# Fitting antibody loops to a mixed surface on PemK

How does a binder cover greasy side chains without stranding the charged groups beside them? This site on the growth inhibitor PemK, from the Rhizobium/Agrobacterium group, poses that problem. Leucine, valine and alanine lie among arginines, lysines and a glutamate, on a surface built from strands, loops and a helix. Burying hydrocarbon is generally favorable, but a polar group that loses its water needs a new partner.

Target sequence: MNYPDPVPGLVIRFDYLWDIDHQKGLSTSNKERPCAIVLYTKATNKTLVVPISHSYPEPGQEDYSLEIPPEICAEICLDNDRNWVRVSEVNEFEWPSPELRPRPEDPSRVDYGMVPEAFFLEIRKRLADAVAQHRLGRTKR

Starting antibody Fv: VH: QVQLVQSGAEVKKPGSSVKVSCKASGYTLTDYYISWVRQAPGQGLEWIGGIDPKSGETNYNAKFQGRVTITVDKSTTTAYMELSSLRSEDTAVYFCARGYPSIHPLAMGVWGQGTTVTVSS VL: DIQMTQSPSSLSASVGDRVTITCKASQSILSNYAWYQQKPGKAPKFLIYAAFFRGSGVPDRFSGSGSGTDFTLTISSLQPEDFATYFCQQYNTYPLTFGQGTKLEIK

The predicted pose of the binder on its target:
């Protein structure tokens, strides 16, 4: 498996573990999903990703979900009309990790494409707000 | 209240050693990287090295490799930096610092008050 | 080692001015950098990491931008308490390195 260089904005296929499932004691997820890399540090190889979901935000979570415009979904090859980035939680891991999954459509790759800069800036701003308010869930893989 | 409280000022002769302490309180010591940084009079900031208190793994600036030892005592929640073979150019204020926030352990979010080390004959 | 070069080394400005301090890394550090404020006789104070995450209690007039090699710290409306020396720092690779500092003086 050839892994790409981890860069902020890259969308990867990942076995993301939701904070609520981690709090219940689960150590794995049954479903891979697209995730966007938001931070990578070479010294530690630390990678932070945010999950992308098809589910409309739950009540009280609207401020921490950012809908991906349809043209961006098409550009990064997502397979549904509506997708949201959840900016209320991250998974943290060292690159590369066992949770990286091959794409079904192209098993030689784990990556989709890059989030456009303007939209990635919005993701960053929402994450900064969550960190400042002590509302960011973090799960170490 | 998160705090890093350092030991008092030291006056040392060339060739001797100094050991500066950094007492951590108000947080879980083993969750955060500890860095040591110095500032010579009128000069900028220079990273000496750091330690992961959970594993005990250290990283040193090659400039100080062989002269510096960074340790942690988990029972007293205190980090130490020992610099040997002191020279006059080691005269500086020495700071300990801890990560801020938890997702960036190498950024230096909380700083000790500094310890002045003066090396003179 | 990655060198961090700040510009300017000093500047004077008036209360209410918009101030920009720049930092250049000798090679790409992605967004792995931080900004610090230091007042005379005090330890540095963390301001911003990863170009845009503001520290707790840091006023929103402080902002950061940039990625790769060129980074800025902007103070949108200078206040009397903002005169200090400002340092950038990279944490992408060991050894961690700082810029030489920018002294900001109030006219």
């Amino acid at each position: 498996m050839n892994y790409p260089d981890p860069v902020p904005g890259l969308v990867i296929r990942f076995d993301y573990l939701w904070d609520i499932d981690h709090q219940k004691g689960l150590s794995t997820s049954n479903k891979e999903r697209p995730c966007a890399i938001v931070l990578y540090t070479k010294a530690t190889n630390k990678t932070l990703v945010v999950p992308i979901s098809h589910s409309y935000p739950e009540p009280g979570q609207e401020d921490y979900s950012l809908e991906i415009p349809p043209e961006i979904c098409a550009e990064i090859c997502l397979d549904n009309d509506r997708n949201w980035v959840r900016v209320s939680e991250v998974n943290e891991f060292e690159w590369p990790s066992p949770e990286l999954r091959p794409r079904p459509e192209d098993p030689s790759r784990v990556d989709y494409g890059m989030v456009p800069e303007a939209f990635f800036l919005e993701i960053r701003k929402r994450l900064a707000d969550a960190v400042a308010q002590h509302r960011l869930g973090r799960t170490k893989r | 209240q998160v705090q890093l409280v350092q030991s008092g000022a030291e006056v040392k002769k060339p060739g001797s050693s100094v050991k500066v302490s950094c007492k951590a309180s108000g947080y879980t010591l083993t969750d955060y990287y500890i860095s040591w940084v110095r500032q010579a009079p009128g000069q900028g900031l220079e990273w000496i090295g750091g330690i992961d208190p959970k594993s005990g793994e250290t990283n040193y600036n090659a400039k100080f490799q062989g002269r510096v030892t960074i340790t942690v005592d988990k029972s007293t929640t205190t980090a130490y930096m020992e610099l040997s073979s002191l020279r006059s150019e080691d005269t500086a204020v020495y700071f300990c610092a801890r990560g801020y926030p938890s997702i960036h352990p190498l950024a230096m979010g909380v700083w000790g008050q500094g310890t002045t080390v003066t090396v003179s004959s | 080692d990655i060198q961090m070069t700040q510009s300017p080394s000093s500047l004077s400005a008036s209360v209410g001015d918009r101030v920009t301090i720049t930092c250049k890394a000798s090679q790409s550090i992605l967004s792995n950098y931080a900004w610090y404020q230091q007042k005379p006789g005090k330890a540095p104070k963390f301001l911003i990491y990863a170009a845009f995450f503001r520290g707790s209690g840091v006023p929103d007039r402080f902002s950061g931008s940039g990625s790769g090699t060129d980074f800025t710290l902007t103070i949108s409306s200078l206040q009397p308490e903002d005169f200090a020396t400002y340092f950038c720092q990279q944490y992408n690779t060991y050894p961690l390195t700082f810029g030489q500092g920018t002294k900001l003086e109030i006219k």

All structures and outcomes here are computed predictions, with no laboratory measurement behind them. Numbering runs sequentially along each chain rather than by an antibody scheme, and binder residues are marked heavy or light.

## CDR-H3 and CDR-L3 along the strands and loop

Heavy P101D scores above the starting design. Neither proline nor aspartate holds a steady target contact at this CDR-H3 position in this comparison. Elsewhere, backbone hydrogen bonds appear from heavy Ser102 to target Lys46 and from light Ala50 to target Arg124, so the replacement may help by changing how the loop settles. It is carried forward.

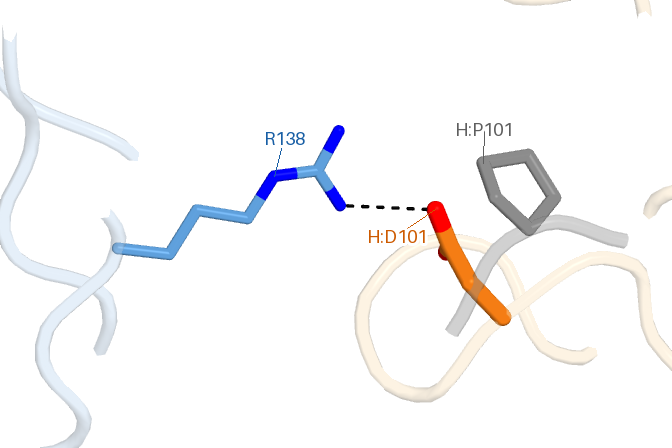
Heavy P101D near target Arg138, with the old binder laid onto the new pose, the old side chain in gray, the new one in orange and the target in blue. Only one of the repeated predictions is pictured each time, with dashes for its possible hydrogen bonds; the text counts only contacts that most of the models share.

Light N92D leaves predicted binding about where it is. In CDR-L3, both residues make the same hydrogen bonds to the backbone of target Lys42 and Ala43. Much of this pairing runs from main chain to main chain, which may explain the indifference to added charge. Asparagine stays.

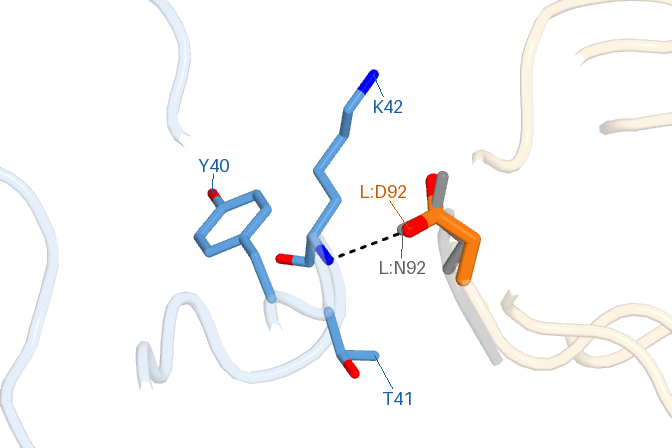
Light N92D beside target Tyr40, Thr41 and Lys42.

With heavy I103N, the modelled interaction gets stronger. The CDR-H3 isoleucine lies against target Leu48 and Arg138. Asparagine keeps the Leu48 contact and meets target Glu92, to which it forms a hydrogen bond. An amide can donate to a carboxylate as a hydrocarbon cannot, so it probably suits this partly polar spot better. The best design so far now carries heavy P101D + I103N.

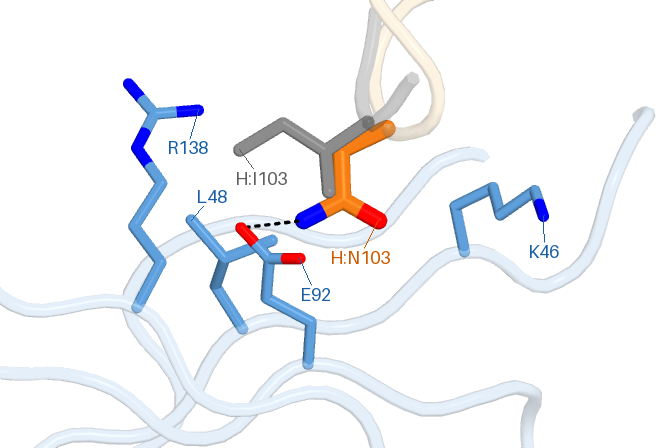
Heavy I103N among target Lys46, Leu48, Glu92 and Arg138.

Heavy D101E is a far poorer predicted binder. In the best design so far, heavy Asp101 now forms a salt bridge with target Arg138, and glutamate makes one too. However, heavy Asn103 loses target Leu48 and light Phe53 loses target Leu127 and Ala128, while light Tyr91 picks up target Thr41. Accommodating the extra methylene seems to shift the wider interface, so conserving the charge is not enough.

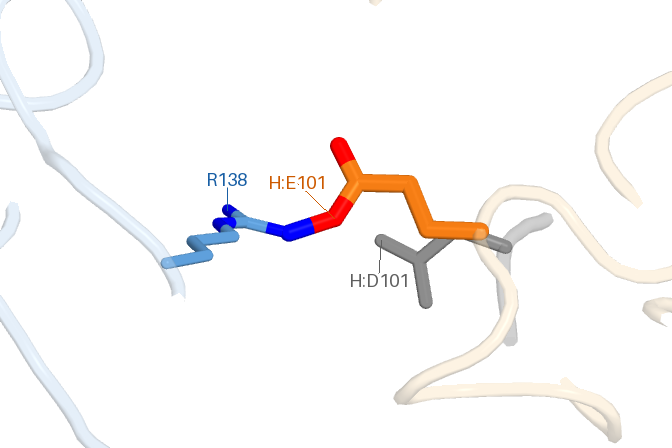
Heavy D101E with target Arg138.

## CDR-L2 against the helix

Light A50R is predicted to bind far worse. The alanine's methyl group rests against target Leu39, whereas the mutant cannot be placed on the target with confidence. Its contacts are therefore unknown, but a long cation is plausibly a poor fit for a snug nonpolar spot near target Arg124.

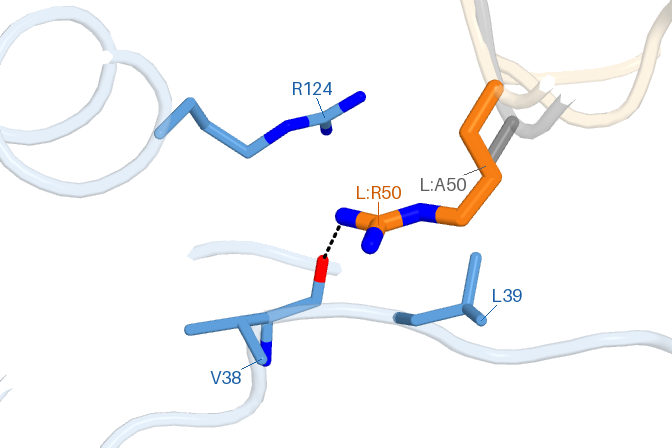
Light A50R with target Val38, Leu39 and Arg124.

The light F53S mutant scores below the best design so far. Phenylalanine covers Leu127, Ala128 and Val131 on the target helix, while serine only grazes Ala128. Light Ala50 also loses target Leu39, and CDR-H3 gains some contacts and sheds another. The likeliest cost is uncovering a hydrophobic patch that a small hydroxyl side chain cannot span.

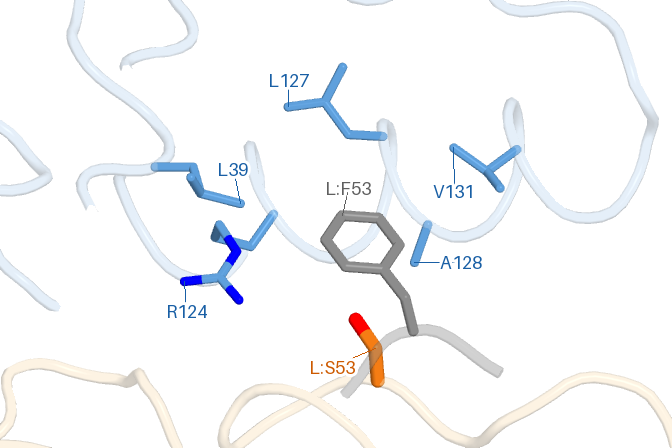
Light F53S facing target Leu39, Arg124, Leu127, Ala128 and Val131.

## CDR-L1, CDR-L3 and CDR-H3 around the strands and loop

The modelled interaction gets weaker with light L30V. Both leucine and valine touch target Pro8 from CDR-L1, so the contacts do not explain the drop. Valine is shorter and branches closer to the backbone, and it may simply fill the space less well.

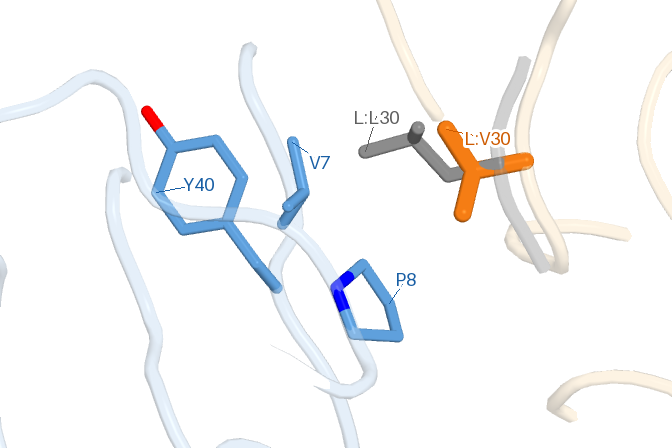
Light L30V near target Val7, Pro8 and Tyr40.

Light Y94S makes a poorer predicted binder. The CDR-L3 tyrosine leans on Ala43 in the target loop, and serine makes no lasting contact in its place. The ring presumably supplies the reach and surface needed to cover that small nonpolar residue.

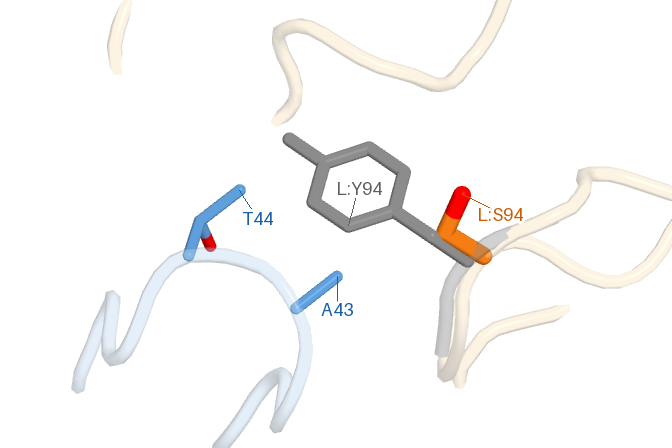
Light Y94S beside target Ala43 and Thr44.

Light N32W scores far below the best design so far. This CDR-L1 asparagine nestles against target Thr41 and hydrogen-bonds both to it and to the backbone of target Tyr40. The mutant has no reliable modelled position on the target. A bulky indole probably cannot reproduce the compact amide's bonding geometry.

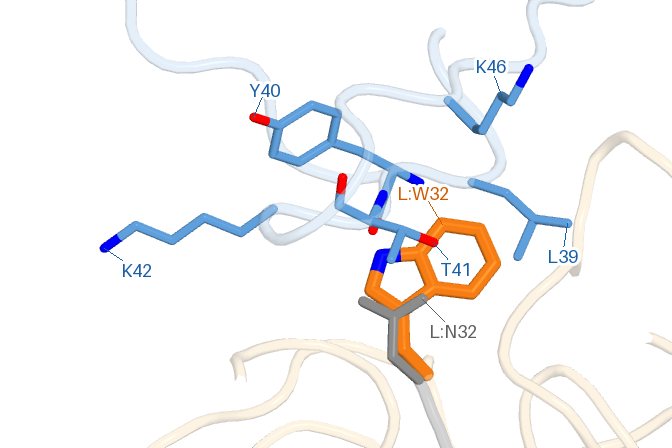
Light N32W laid onto the earlier design's pose, with target Leu39, Tyr40, Thr41, Lys42 and Lys46.

With heavy D101G, the modelled interaction gets much weaker. The salt bridge to target Arg138 disappears, and glycine finds no steady partner, although heavy His104 settles against target Leu39. Glycine may also loosen the loop. Since aspartate outranks proline, glutamate and glycine, the position appears to favor a negative charge on a short side chain.

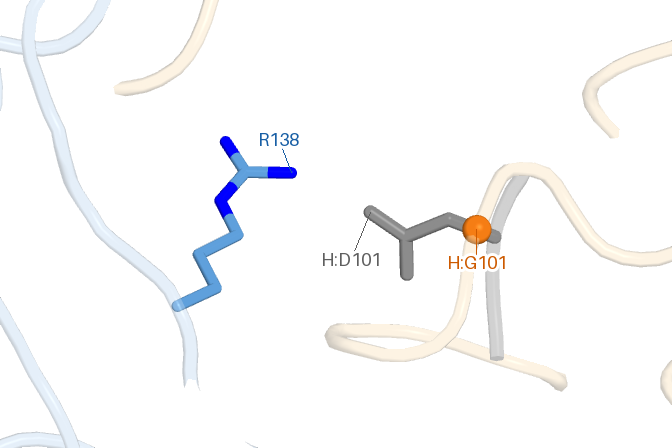
Heavy D101G with target Arg138.

The light N32K mutant is predicted to bind far worse. Its placement is too uncertain to say what replaces the hydrogen bonds to target Tyr40 and Thr41. Lysine is long and can only donate hydrogen bonds, while asparagine both donates and accepts. Together with the tryptophan result, this suggests a need for a small, precisely placed polar group.

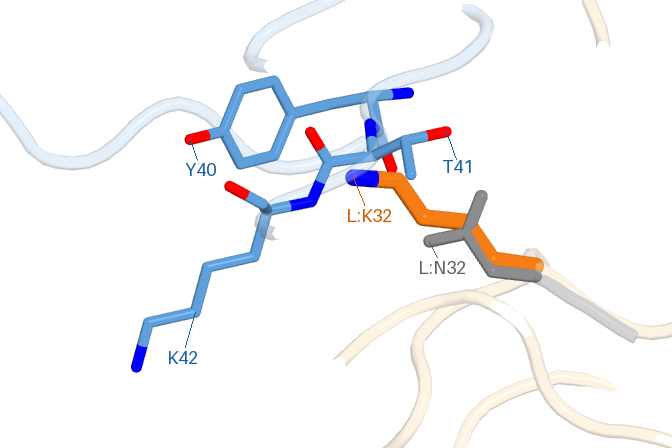
Light N32K laid onto the earlier design's pose, with target Tyr40, Thr41 and Lys42.

## The helix flank and positions with little direct contact

Light F52E scores about level with the best design so far. In CDR-L2, phenylalanine lies along target Arg124 and Ala128, and glutamate exchanges that packing for a salt bridge with Arg124. Arginine offers both a surface to rest on and a charge to pair with, and the two options seem to be of similar value here. Phenylalanine is retained.

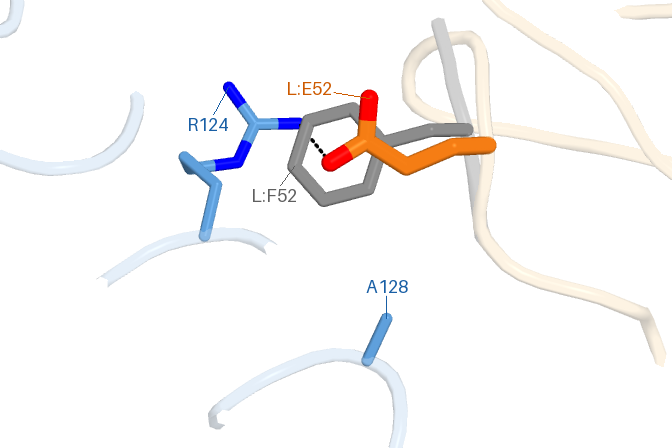
Light F52E beside target Arg124 and Ala128.

Heavy H104Y gives a much poorer predicted binder. The CDR-H3 histidine only brushes target Leu39. Tyrosine skims target Leu39, Leu48 and Arg138 without settling against them, and light Ser31 loses its hydrogen bond to target Arg124. These small changes hardly account for so large a drop, though the bigger ring may disturb the loop's fit.

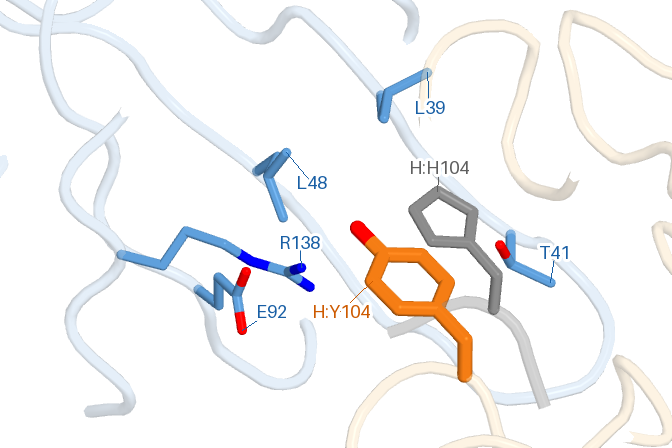
Heavy H104Y among target Leu39, Thr41, Leu48, Glu92 and Arg138.

Light Y33L is predicted to bind better. Neither residue at this CDR-L1 position touches the target consistently, and the hydrogen bond from light Ser31 to target Arg124 is lost, so the contacts leave the gain unexplained. Leucine might act indirectly, by adjusting the loop that presents light Asn32. The replacement joins the best design so far.

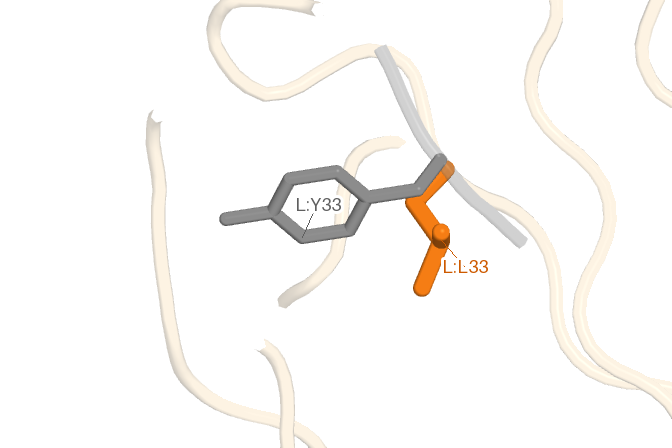
Light Y33L, with no target residue close enough to be drawn.

Light F52I makes little difference to predicted binding. Phenylalanine now touches target Arg124, Lys125 and Ala128, and isoleucine keeps all but Lys125. Hydrogen bonds appear from light Tyr49 to target Arg138 and from the light Gly66 backbone to target Arg124, without a net benefit. The position seems tolerant of varied chemistry, and the replacement is not carried forward.

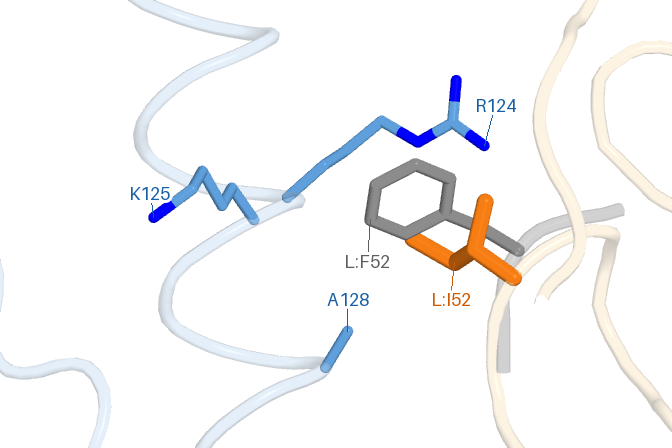
Light F52I beside target Arg124, Lys125 and Ala128.

## The interface as a whole

The best design overall combines heavy P101D + I103N with light Y33L. It scores far above the starting design, and its interface is predicted with confidence.

Final sequence: VH: QVQLVQSGAEVKKPGSSVKVSCKASGYTLTDYYISWVRQAPGQGLEWIGGIDPKSGETNYNAKFQGRVTITVDKSTTTAYMELSSLRSEDTAVYFCARGYDSNHPLAMGVWGQGTTVTVSS VL: DIQMTQSPSSLSASVGDRVTITCKASQSILSNLAWYQQKPGKAPKFLIYAAFFRGSGVPDRFSGSGSGTDFTLTISSLQPEDFATYFCQQYNTYPLTFGQGTKLEIK

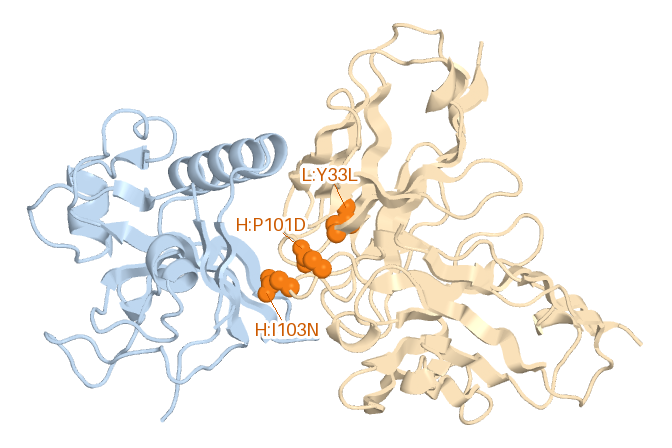
The whole final complex, with the target in pale blue, the binder in pale orange and the side chains that differ from the start as orange spheres.

Along the target's strands, the predictions favor short polar side chains. Heavy Asp101 pairs with target Arg138, and light Asn32 hydrogen-bonds to target Tyr40 and Thr41. Heavy Asn103 sits against target Leu48 and Glu92, although its hydrogen bond to Glu92 is absent from the final model.

Over the nonpolar patches, they favor hydrophobic groups of matching size: light Ala50 at target Leu39, light Phe53 across the helix, light Leu30 at target Pro8 and Tyr40, and light Tyr94 at target Ala43. Leucine is preferred to tyrosine at light position 33, while light 52 accepts aromatic, aliphatic or acidic residues and light 92 accepts an amide or an acid.

The predictions argue against long or bulky side chains at light 32 and 50, tyrosine at heavy 104, and trimming light 30, 53 or 94. At heavy 101, they disfavor both removing the carboxylate and extending its reach.